# Side-chain replacements in an antibody Fv against a Bacillales (2Fe-2S)-binding protein

A lone phenylalanine, just ahead of a cysteine-rich stretch, stood out in this site on a (2Fe-2S)-binding protein from Bacillales. The rest of the surface mixed polar, charged and aliphatic residues.

Target sequence: MPTITYLTSGKSIEVGTEANLLRTSIRHGGEVPFKCGGGLCGTCRVKVVEGRENLSKVMRKEVDRIGREQIEEGYRLACQTFVNGDVTLVWGTDAESLPQPASSTRLANGRESAQPLSR

Starting Fv: VH: EVQLVQSGAEVKKPGASVKVSCKASGYTSAHDIVHWVRQAPGQGLEWIGGILLKNGRTYYRRKFQGRVTMTADTSTSTVYMELSSLRSEDTAVYYCARQGVIKEDNPEESVYWGQGTLVTVSS VL: DVQVTQSPSSLSASVGDRVTITCRSSQSLSNGGGYNGLSWYLHKPGKAPQLLIYDASTRASGVPDRFSGSGSGTDFTLTISSLQPEDFATYYCLQTKQLRRTFGQGTKVEIK

Structure prediction before any mutation:
């Protein structure tokens, strides 16, 4: 079962595959900002800090609204984005000043690096 | 039911470091977030930072940046907070708090707290 | 960072009184969808903090009906409709809109 972590609000929500990032946030209190819900305003912009490869393809609307540079930095429109695996999101000022992973962290079964590195 | 048990009280001298542990029992998830909060005598609650257990990403209050390190050992279900360069104003009760995953079939938020660890910094 | 300020710093009240505590944020805590990143906690000496209210107005599981939260944006209120002897505690608001959390300074409620 995929887990969406809305890190800015501190909520992790277990969902089925193909869950929409914004609709899940609305349904379960993930607290992603939004106005329109349809990709027109760009208010639901989130930065994917991990699990970018687990997301649906970038839509033309997203490139048109937020630009290719931000897409390459890991930004998506939550209203246009669906999950196929675990993902971690931030937004707002937290997206602009992402903390680095702890250098001494030991995880029994996880990776320490951010997912956007695969591009 | 998740229970969090913290390590025992510590007495330290200024300039030393302290490492407090927080061990979970019961059902937990790698997607849990653990926060650390303290209360100094006569003071309010103060958020120190948090760690996402899945990947070890940490987020610290700016005043603690450079002095605090949070780590996790998921094989023992234990999270650690280490605070270095201790000062007398670091005397406080330190709490861990574990924020669990919300499931669609039971969407209530759950936060579990440790019992607290008194750290005393005195010469 | 977002700062939150509570009022009053302390109060004394009798069992059965209605108690109101306010929290004001330096920035809006609204996320646009009717959610506000504001929680209320109760803390007694020697005990762990206890979550009372999250998302400004949602009672946590097991919290008595006498506790309610209201407000949005920058102004929030915790109300205890009929104070009980066990409600002697210090109450804190906590902003959760940003990753780096910030507690209010606390409101000490003393029961006469």
């Amino acid at each position: 079962m995929p887990t969406i972590t809305y890190l800015t609000s501190g909520k992790s929500i277990e969902v089925g595959t193909e869950a929409n990032l914004l609709r899940t946030s609305i349904r379960h209190g993930g607290e992603v900002p939004f106005k329109c819900g349809g990709g027109l305003c760009g208010t639901c912009r989130v930065k994917v800090v991990e699990g970018r490869e687990n997301l649906s393809k970038v839509m033309r609307k997203e490139v048109d609204r937020i630009g290719r540079e931000q897409i390459e930095e890991g930004y998506r429109l939550a209203c246009q984005t669906f999950v196929n695996g675990d993902v971690t999101l931030v937004w707002g000022t937290d997206a602009e000043s992402l903390p680095q992973p702890a250098s001494s962290t030991r995880l029994a079964n996880g990776r320490e690096s951010a997912q956007p590195l695969s591009r | 039911e998740v229970q969090l048990v913290q390590s025992g009280a510590e007495v330290k001298k200024p300039g030393a470091s302290v490492k407090v542990s927080c061990k979970a029992s019961g059902y937990t998830s790698a997607h849990d977030i653990v926060h650390w909060v303290r209360q100094a005598p006569g003071q309010g609650l103060e958020w120190i930072g948090g760690i996402l257990l899945k990947n070890g990403r940490t987020y610290y209050r700016r005043k603690f940046q450079g002095r605090v390190t949070m780590t996790a050992d998921t094989s023992t279900s234990t999270v650690y907070m280490e605070l270095s360069s201790l000062r007398s104003e670091d005397t406080a009760v330190y709490y861990c708090a574990r924020q669990g995953v919300i499931k669609e079939d039971n969407p209530e938020e759950s936060v579990y707290w440790g019992q607290g660890t008194l750290v005393t910094v005195s010469s | 960072d977002v700062q939150v300020t509570q009022s009053p710093s302390s109060l004394s009240a009798s069992v059965g009184d209605r108690v109101t505590i306010t929290c004001r944020s330096s920035q809006s805590l609204s996320n646009g969808g009717g959610y506000n990143g504001l929680s209320w906690y109760l803390h007694k000496p020697g005990k762990a903090p206890q979550l009372l209210i999250y998302d400004a107005s949602t009672r946590a599981s097991g919290v008595p009906d006498r506790f309610s939260g209201s407000g949005s944006g920058t102004d929030f209120t915790l109300t205890i409709s009929s104070l009980q002897p066990e409600d002697f505690a210090t109450y804190y608001c906590l902003q959760t809109k940003q990753l780096r959390r910030t507690f209010g300074q606390g409101t000490k409620v003393e029961i006469k």

All structures here were modelled, and their binding effects were computed rather than measured. Heavy- and light-chain residues carry the prefixes H: and L:, target residues carry none, and numbering is sequential along each chain. Each variant was compared with the parent sequence, meaning the best design up to that point.

## 1. L:Lys97Arg

In CDR-L3, L:Lys97 only grazed Thr8. Replacing it with arginine was predicted to leave stability about the same, so the lysine stayed. Arginine brushed Thr8, Glu31, Pro33 and Trp91, and L:Asn31 gained a hydrogen bond to the Val32 backbone. These additions were apparently too marginal to matter.

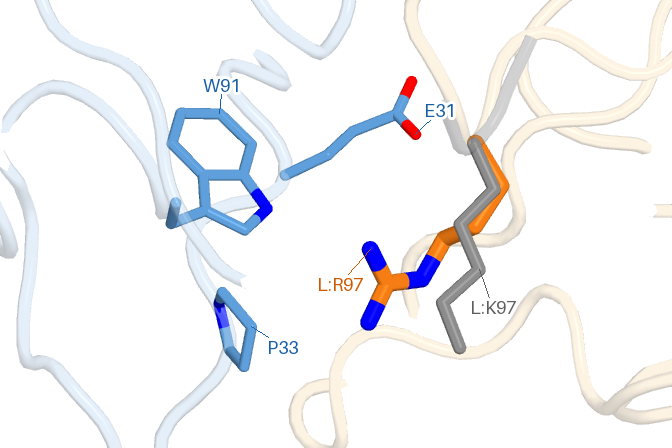
L:Lys97Arg, with the old side chain in gray, the new one in orange, and target residues Glu31, Pro33 and Trp91 in blue. In every panel, a dashed line is a polar contact in that particular model; the description keeps to bonds found in a majority of the models.

## 2. H:Gln99Thr

H:Gln99, in CDR-H3, hydrogen-bonded to the backbone of Gly10. Threonine was predicted to stabilize the complex, and this variant became the parent sequence.

The new residue hardly reached Gly10. Elsewhere, H:Arg57 gained packing against Val49, while H:Glu104 lost its hydrogen bond to His28. A short, β-branched side chain may have suited the base of the loop, but the contacts did not clearly explain the gain.

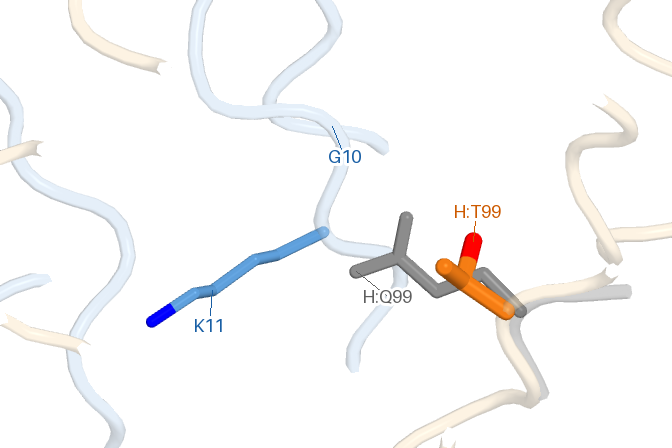
H:Gln99Thr beside target residues Gly10 and Lys11.

## 3. L:Gly34Asp

L:Gly34 sat in CDR-L1 without any lasting target contact. Aspartate was predicted to neither stabilize nor destabilize the complex appreciably, and it was not kept. It found no partner either, which probably explained the indifference, although L:Leu99 lost its packing against Pro99.

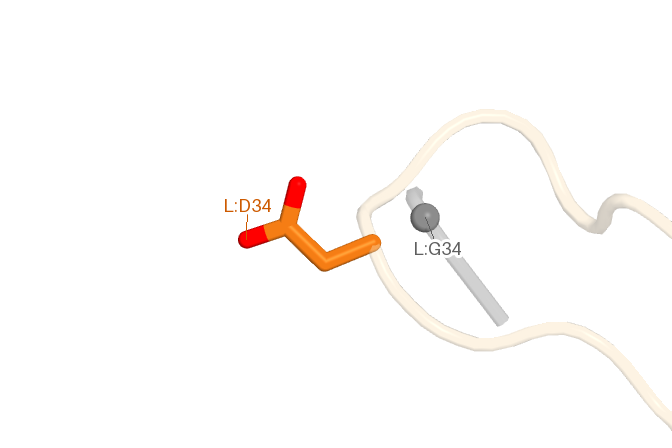
L:Gly34Asp, with no target residue near enough to draw.

## 4. H:Arg57Lys

H:Arg57, in CDR-H2, lay against Val49 and formed a salt bridge with Glu50. The lysine replacement was predicted to destabilize the complex, leaving the parent sequence in place.

Lysine made no such bridge and only skimmed Val49. The Fv also shifted on the target, and L:Leu99 came away from Pro99. Positive charge alone was evidently insufficient, and poorer packing around Val49 was a plausible cause.

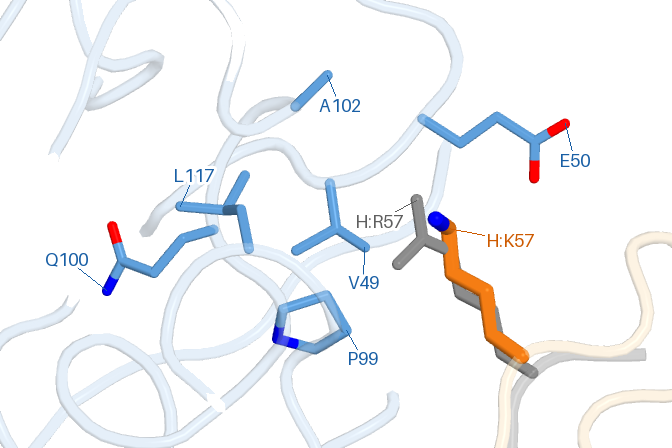
H:Arg57Lys among target residues including Val49, Glu50 and Pro99.

## 5. H:Glu104Ser

In the parent sequence, H:Glu104 of CDR-H3 made glancing contacts with Glu14, Val15, Arg27 and His28. Predicted stability hardly moved with serine, so glutamate remained. Serine still brushed Glu14 and His28, while the L:Leu99 contact with Pro99 disappeared. The loosely engaged carboxylate had probably contributed little.

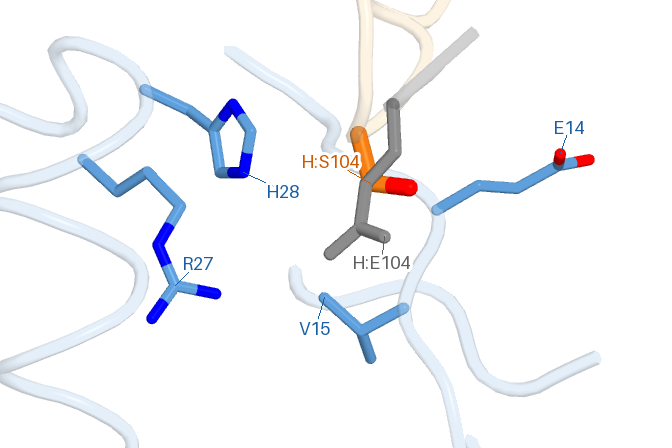
H:Glu104Ser with target residues Glu14, Val15, Arg27 and His28.

## 6. H:Lys103Tyr

H:Lys103, also in CDR-H3, rested against Glu14. Tyrosine was predicted to destabilize the complex and was dropped.

The ring still lay against Glu14, and H:Glu104 regained its hydrogen bond to His28, but H:Arg57 lost its packing with Val49 and L:Leu99 with Pro99. Those losses may have contributed, as may the removal of a positive charge beside an acidic residue.

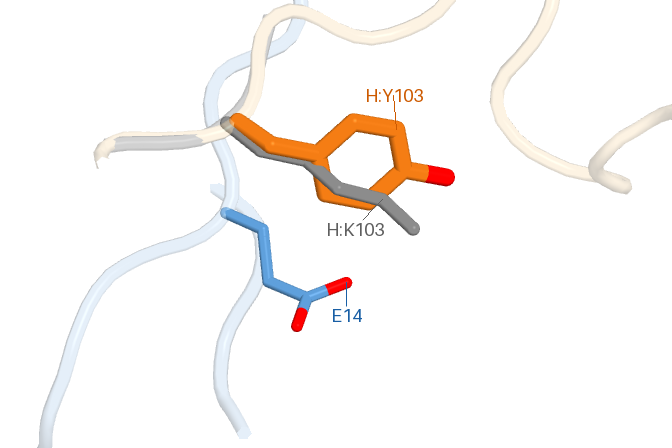
H:Lys103Tyr next to the target's Glu14.

## 7. L:Asn31Met

L:Asn31, in CDR-L1, packed against Glu31 and hydrogen-bonded to the backbones of Glu31 and Val32, while its own backbone paired with that of Phe34. Methionine was predicted to destabilize the complex severely, and asparagine was retained.

The variant could not be placed reliably on the target, so its contacts were unknown. Methionine lacks the amide that lets asparagine bond to an exposed backbone, and the replacement probably removed an anchor for the loop.

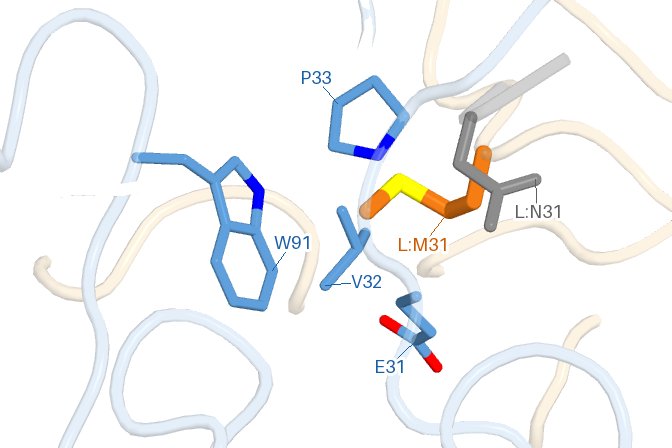
L:Asn31Met with target residues Glu31, Val32, Pro33 and Trp91.

## 8. H:His31Tyr

From CDR-H1, H:His31 packed against Thr3 and Asp86 and made a backbone hydrogen bond to Ser12. The tyrosine variant was predicted to destabilize the complex and was set aside.

Tyrosine preserved those contacts and added a hydrogen bond to Asp86. However, the Fv moved, H:Lys54 lost its salt bridge to Asp86, and L:Leu99 left Pro99. The larger ring probably fitted less well, gaining one interaction at the expense of others.

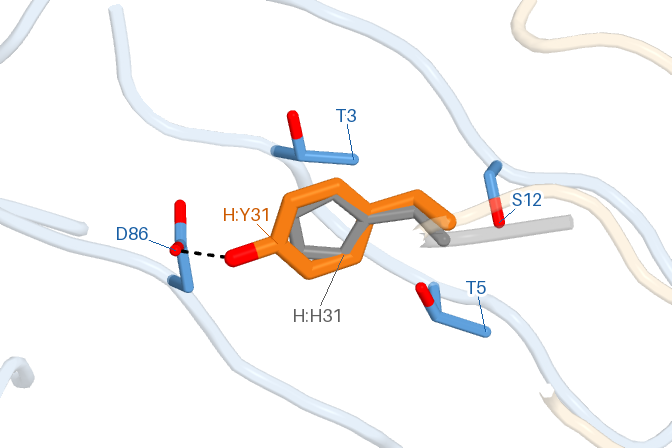
H:His31Tyr facing target residues Thr3, Thr5, Ser12 and Asp86.

## 9. L:Ser57Thr

L:Ser57, in CDR-L2, had no consistent contact with the target. Threonine was predicted to be roughly neutral and was not adopted. It stayed clear of the target too, so its extra methyl group presumably had little to act on, although the Fv shifted and L:Leu99 lost Pro99.

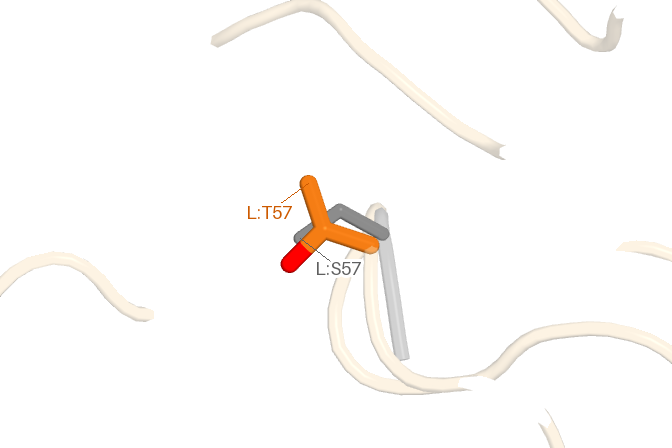
L:Ser57Thr, with no target residue close enough to show.

## 10. H:Arg57Ile

This replacement put isoleucine where H:Arg57 packed against Val49 and paired with Glu50. It was predicted to stabilize the complex greatly, and it joined H:Gln99Thr in the parent sequence.

Isoleucine packed against both Leu7 and Val49 as the Fv repositioned, giving up the salt bridge and the L:Leu99 contact with Pro99. Together with the lysine result, this suggested that the position rewarded hydrophobic packing more than charge. Exposed salt bridges compete with water, whereas a branched aliphatic group can cover a nonpolar patch at little cost in flexibility.

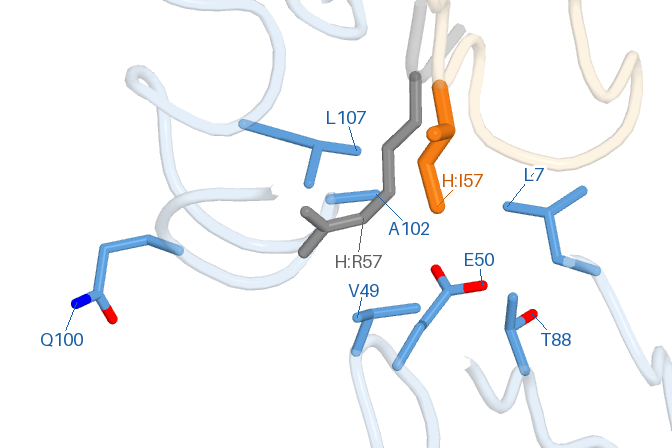
H:Arg57Ile among target residues including Leu7, Val49, Glu50 and Thr88.

## 11. H:His31Leu

H:His31 still contacted Thr3 and Asp86, with its backbone bonded to Ser12. Leucine was predicted to destabilize the complex strongly, so histidine stayed.

Leucine kept the Thr3 and Ser12 interactions but lost Asp86, and H:Val101 no longer packed against Ile13. Since tyrosine had also fared poorly, this polar spot seemed to prefer histidine's combination of compact shape and polarity.

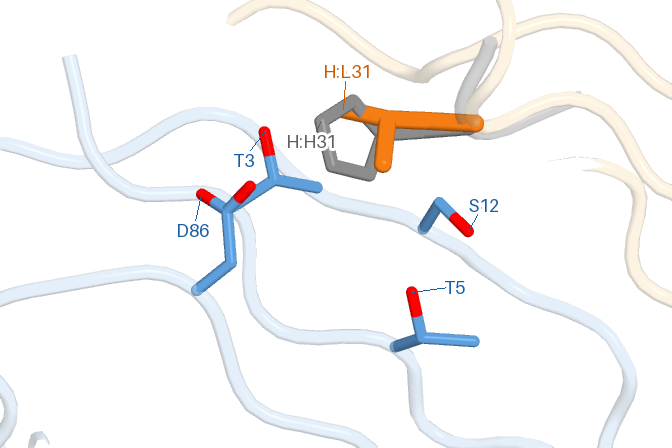
H:His31Leu alongside target residues Thr3, Thr5, Ser12 and Asp86.

## 12. L:Gly33Trp

L:Gly33, in CDR-L1, lightly touched Phe34. Tryptophan here was predicted to destabilize the complex by a wide margin and was discarded.

The indole packed against Phe34, and L:Asp55 gained a salt bridge with Lys11, so the contacts did not account for the result. The loop may have needed glycine's small size or backbone freedom.

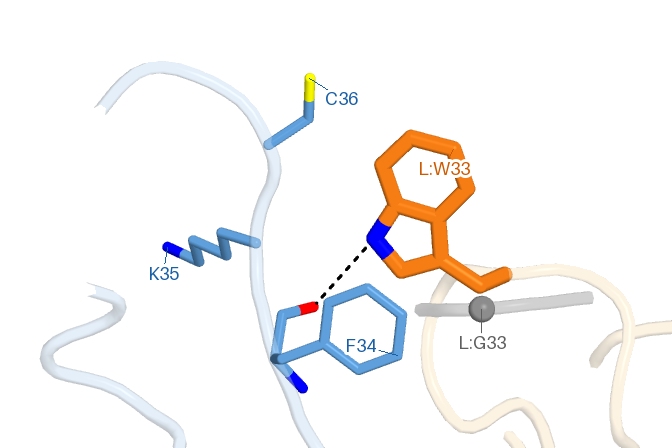
L:Gly33Trp near target residues Phe34, Lys35 and Cys36.

## 13. L:Gly34Asp

Aspartate again replaced L:Gly34, which still lacked a regular target partner, now in the parent sequence carrying H:Ile57. Predicted stability was essentially unchanged, and glycine remained. Aspartate made no lasting contact itself. L:Asp55 gained the Lys11 salt bridge while L:Tyr35 lost its hydrogen bond to the Ile26 backbone, changes that may have offset each other.

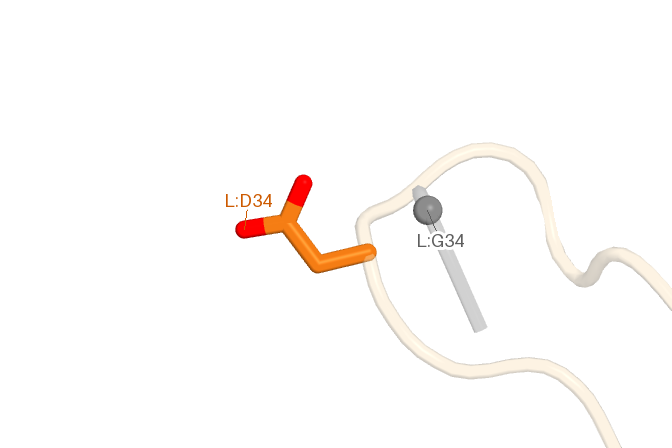
L:Gly34Asp, with no target residue within drawing range.

## 14. H:Glu109Leu

H:Glu109, in CDR-H3, made only a faint contact with Lys11 in this parent sequence. Leucine was predicted to stabilize the complex and was carried forward.

It had no persistent target contact, but L:Asp55 formed the salt bridge with Lys11. Removing a competing carboxylate may have helped that pairing. However, the bridge had also appeared in variants 12 and 13 without a net benefit, so it was at most a partial explanation.

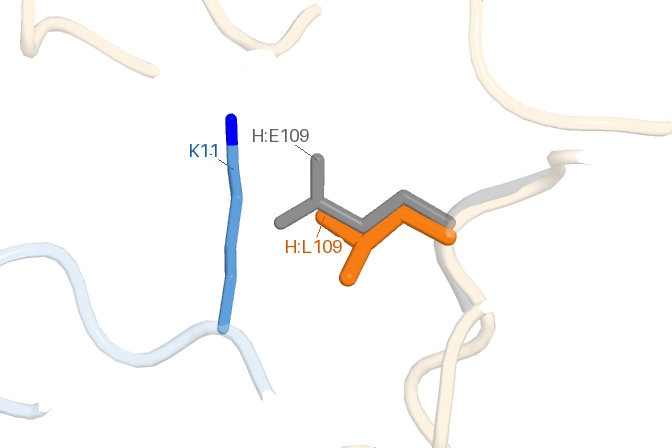
H:Glu109Leu and the target's Lys11.

## 15. L:Gln98Leu

L:Gln98, in CDR-L3, skimmed Thr8, Thr93 and Asp94. Leucine was predicted to make little difference to stability, and the parent sequence stood.

The new side chain brushed only Thr8. Neighbouring L:Leu99 lost its packing with Thr8 and Asp94 and its backbone hydrogen bond to Asp94, but it picked up Ala95, while L:Arg100 formed a salt bridge with Asp94. The loop seemingly exchanged contacts of similar worth.

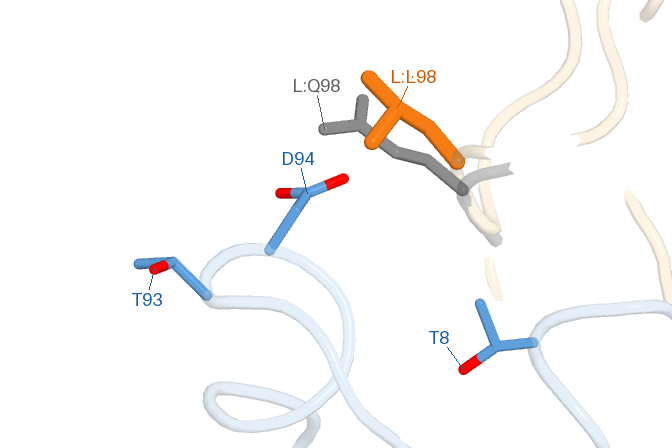
L:Gln98Leu with target residues Thr8, Thr93 and Asp94.

## The best design and what the predictions favored

Variant 14, combining H:Gln99Thr, H:Arg57Ile and H:Glu109Leu, ranked best overall and was predicted to form a far more stable complex than the starting Fv.

Final Fv: VH: EVQLVQSGAEVKKPGASVKVSCKASGYTSAHDIVHWVRQAPGQGLEWIGGILLKNGITYYRRKFQGRVTMTADTSTSTVYMELSSLRSEDTAVYYCARTGVIKEDNPELSVYWGQGTLVTVSS VL: DVQVTQSPSSLSASVGDRVTITCRSSQSLSNGGGYNGLSWYLHKPGKAPQLLIYDASTRASGVPDRFSGSGSGTDFTLTISSLQPEDFATYYCLQTKQLRRTFGQGTKVEIK

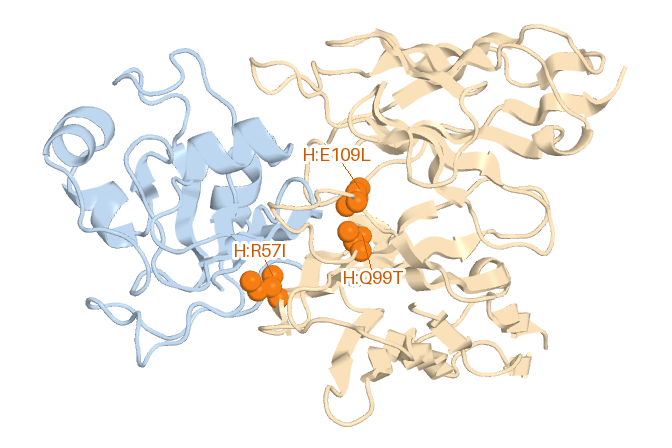
The final complex, with the target in pale blue, the Fv in pale orange, and side chains differing from the start as orange spheres.

In the confidently modelled final interface, a hydrophobic cluster surrounded Leu7: H:Ile33, H:Leu52, H:Ile57, H:Tyr59 and L:Leu99. At H:57, the predictions favored a branched aliphatic side chain, which also reached Val49 and Leu98, over either basic residue.

Backbone recognition supplied much of the rest. H:Ile102 paired with the main chain of Ser12 and Glu14, L:Arg101 bonded to that of Thr8 and Ser9, and L:Asn31 to that of Val32 and Phe34. Of these, only L:31 was varied, and its small amide was strongly preferred to methionine. Salt bridges linked H:Lys54 to Asp86 and L:Asp55 to Lys11.

The predictions also favored a compact polar ring at H:31, lysine at H:103 beside Glu14, glycine at L:33, a short threonine at H:99 and an uncharged leucine at H:109. They were largely indifferent to the replacements at L:34, L:57, L:97, L:98 and H:104. They argued against nonpolar replacements for H:His31 and L:Asn31, and against large aromatics at H:31, H:103 and L:33, even where the ring added a contact.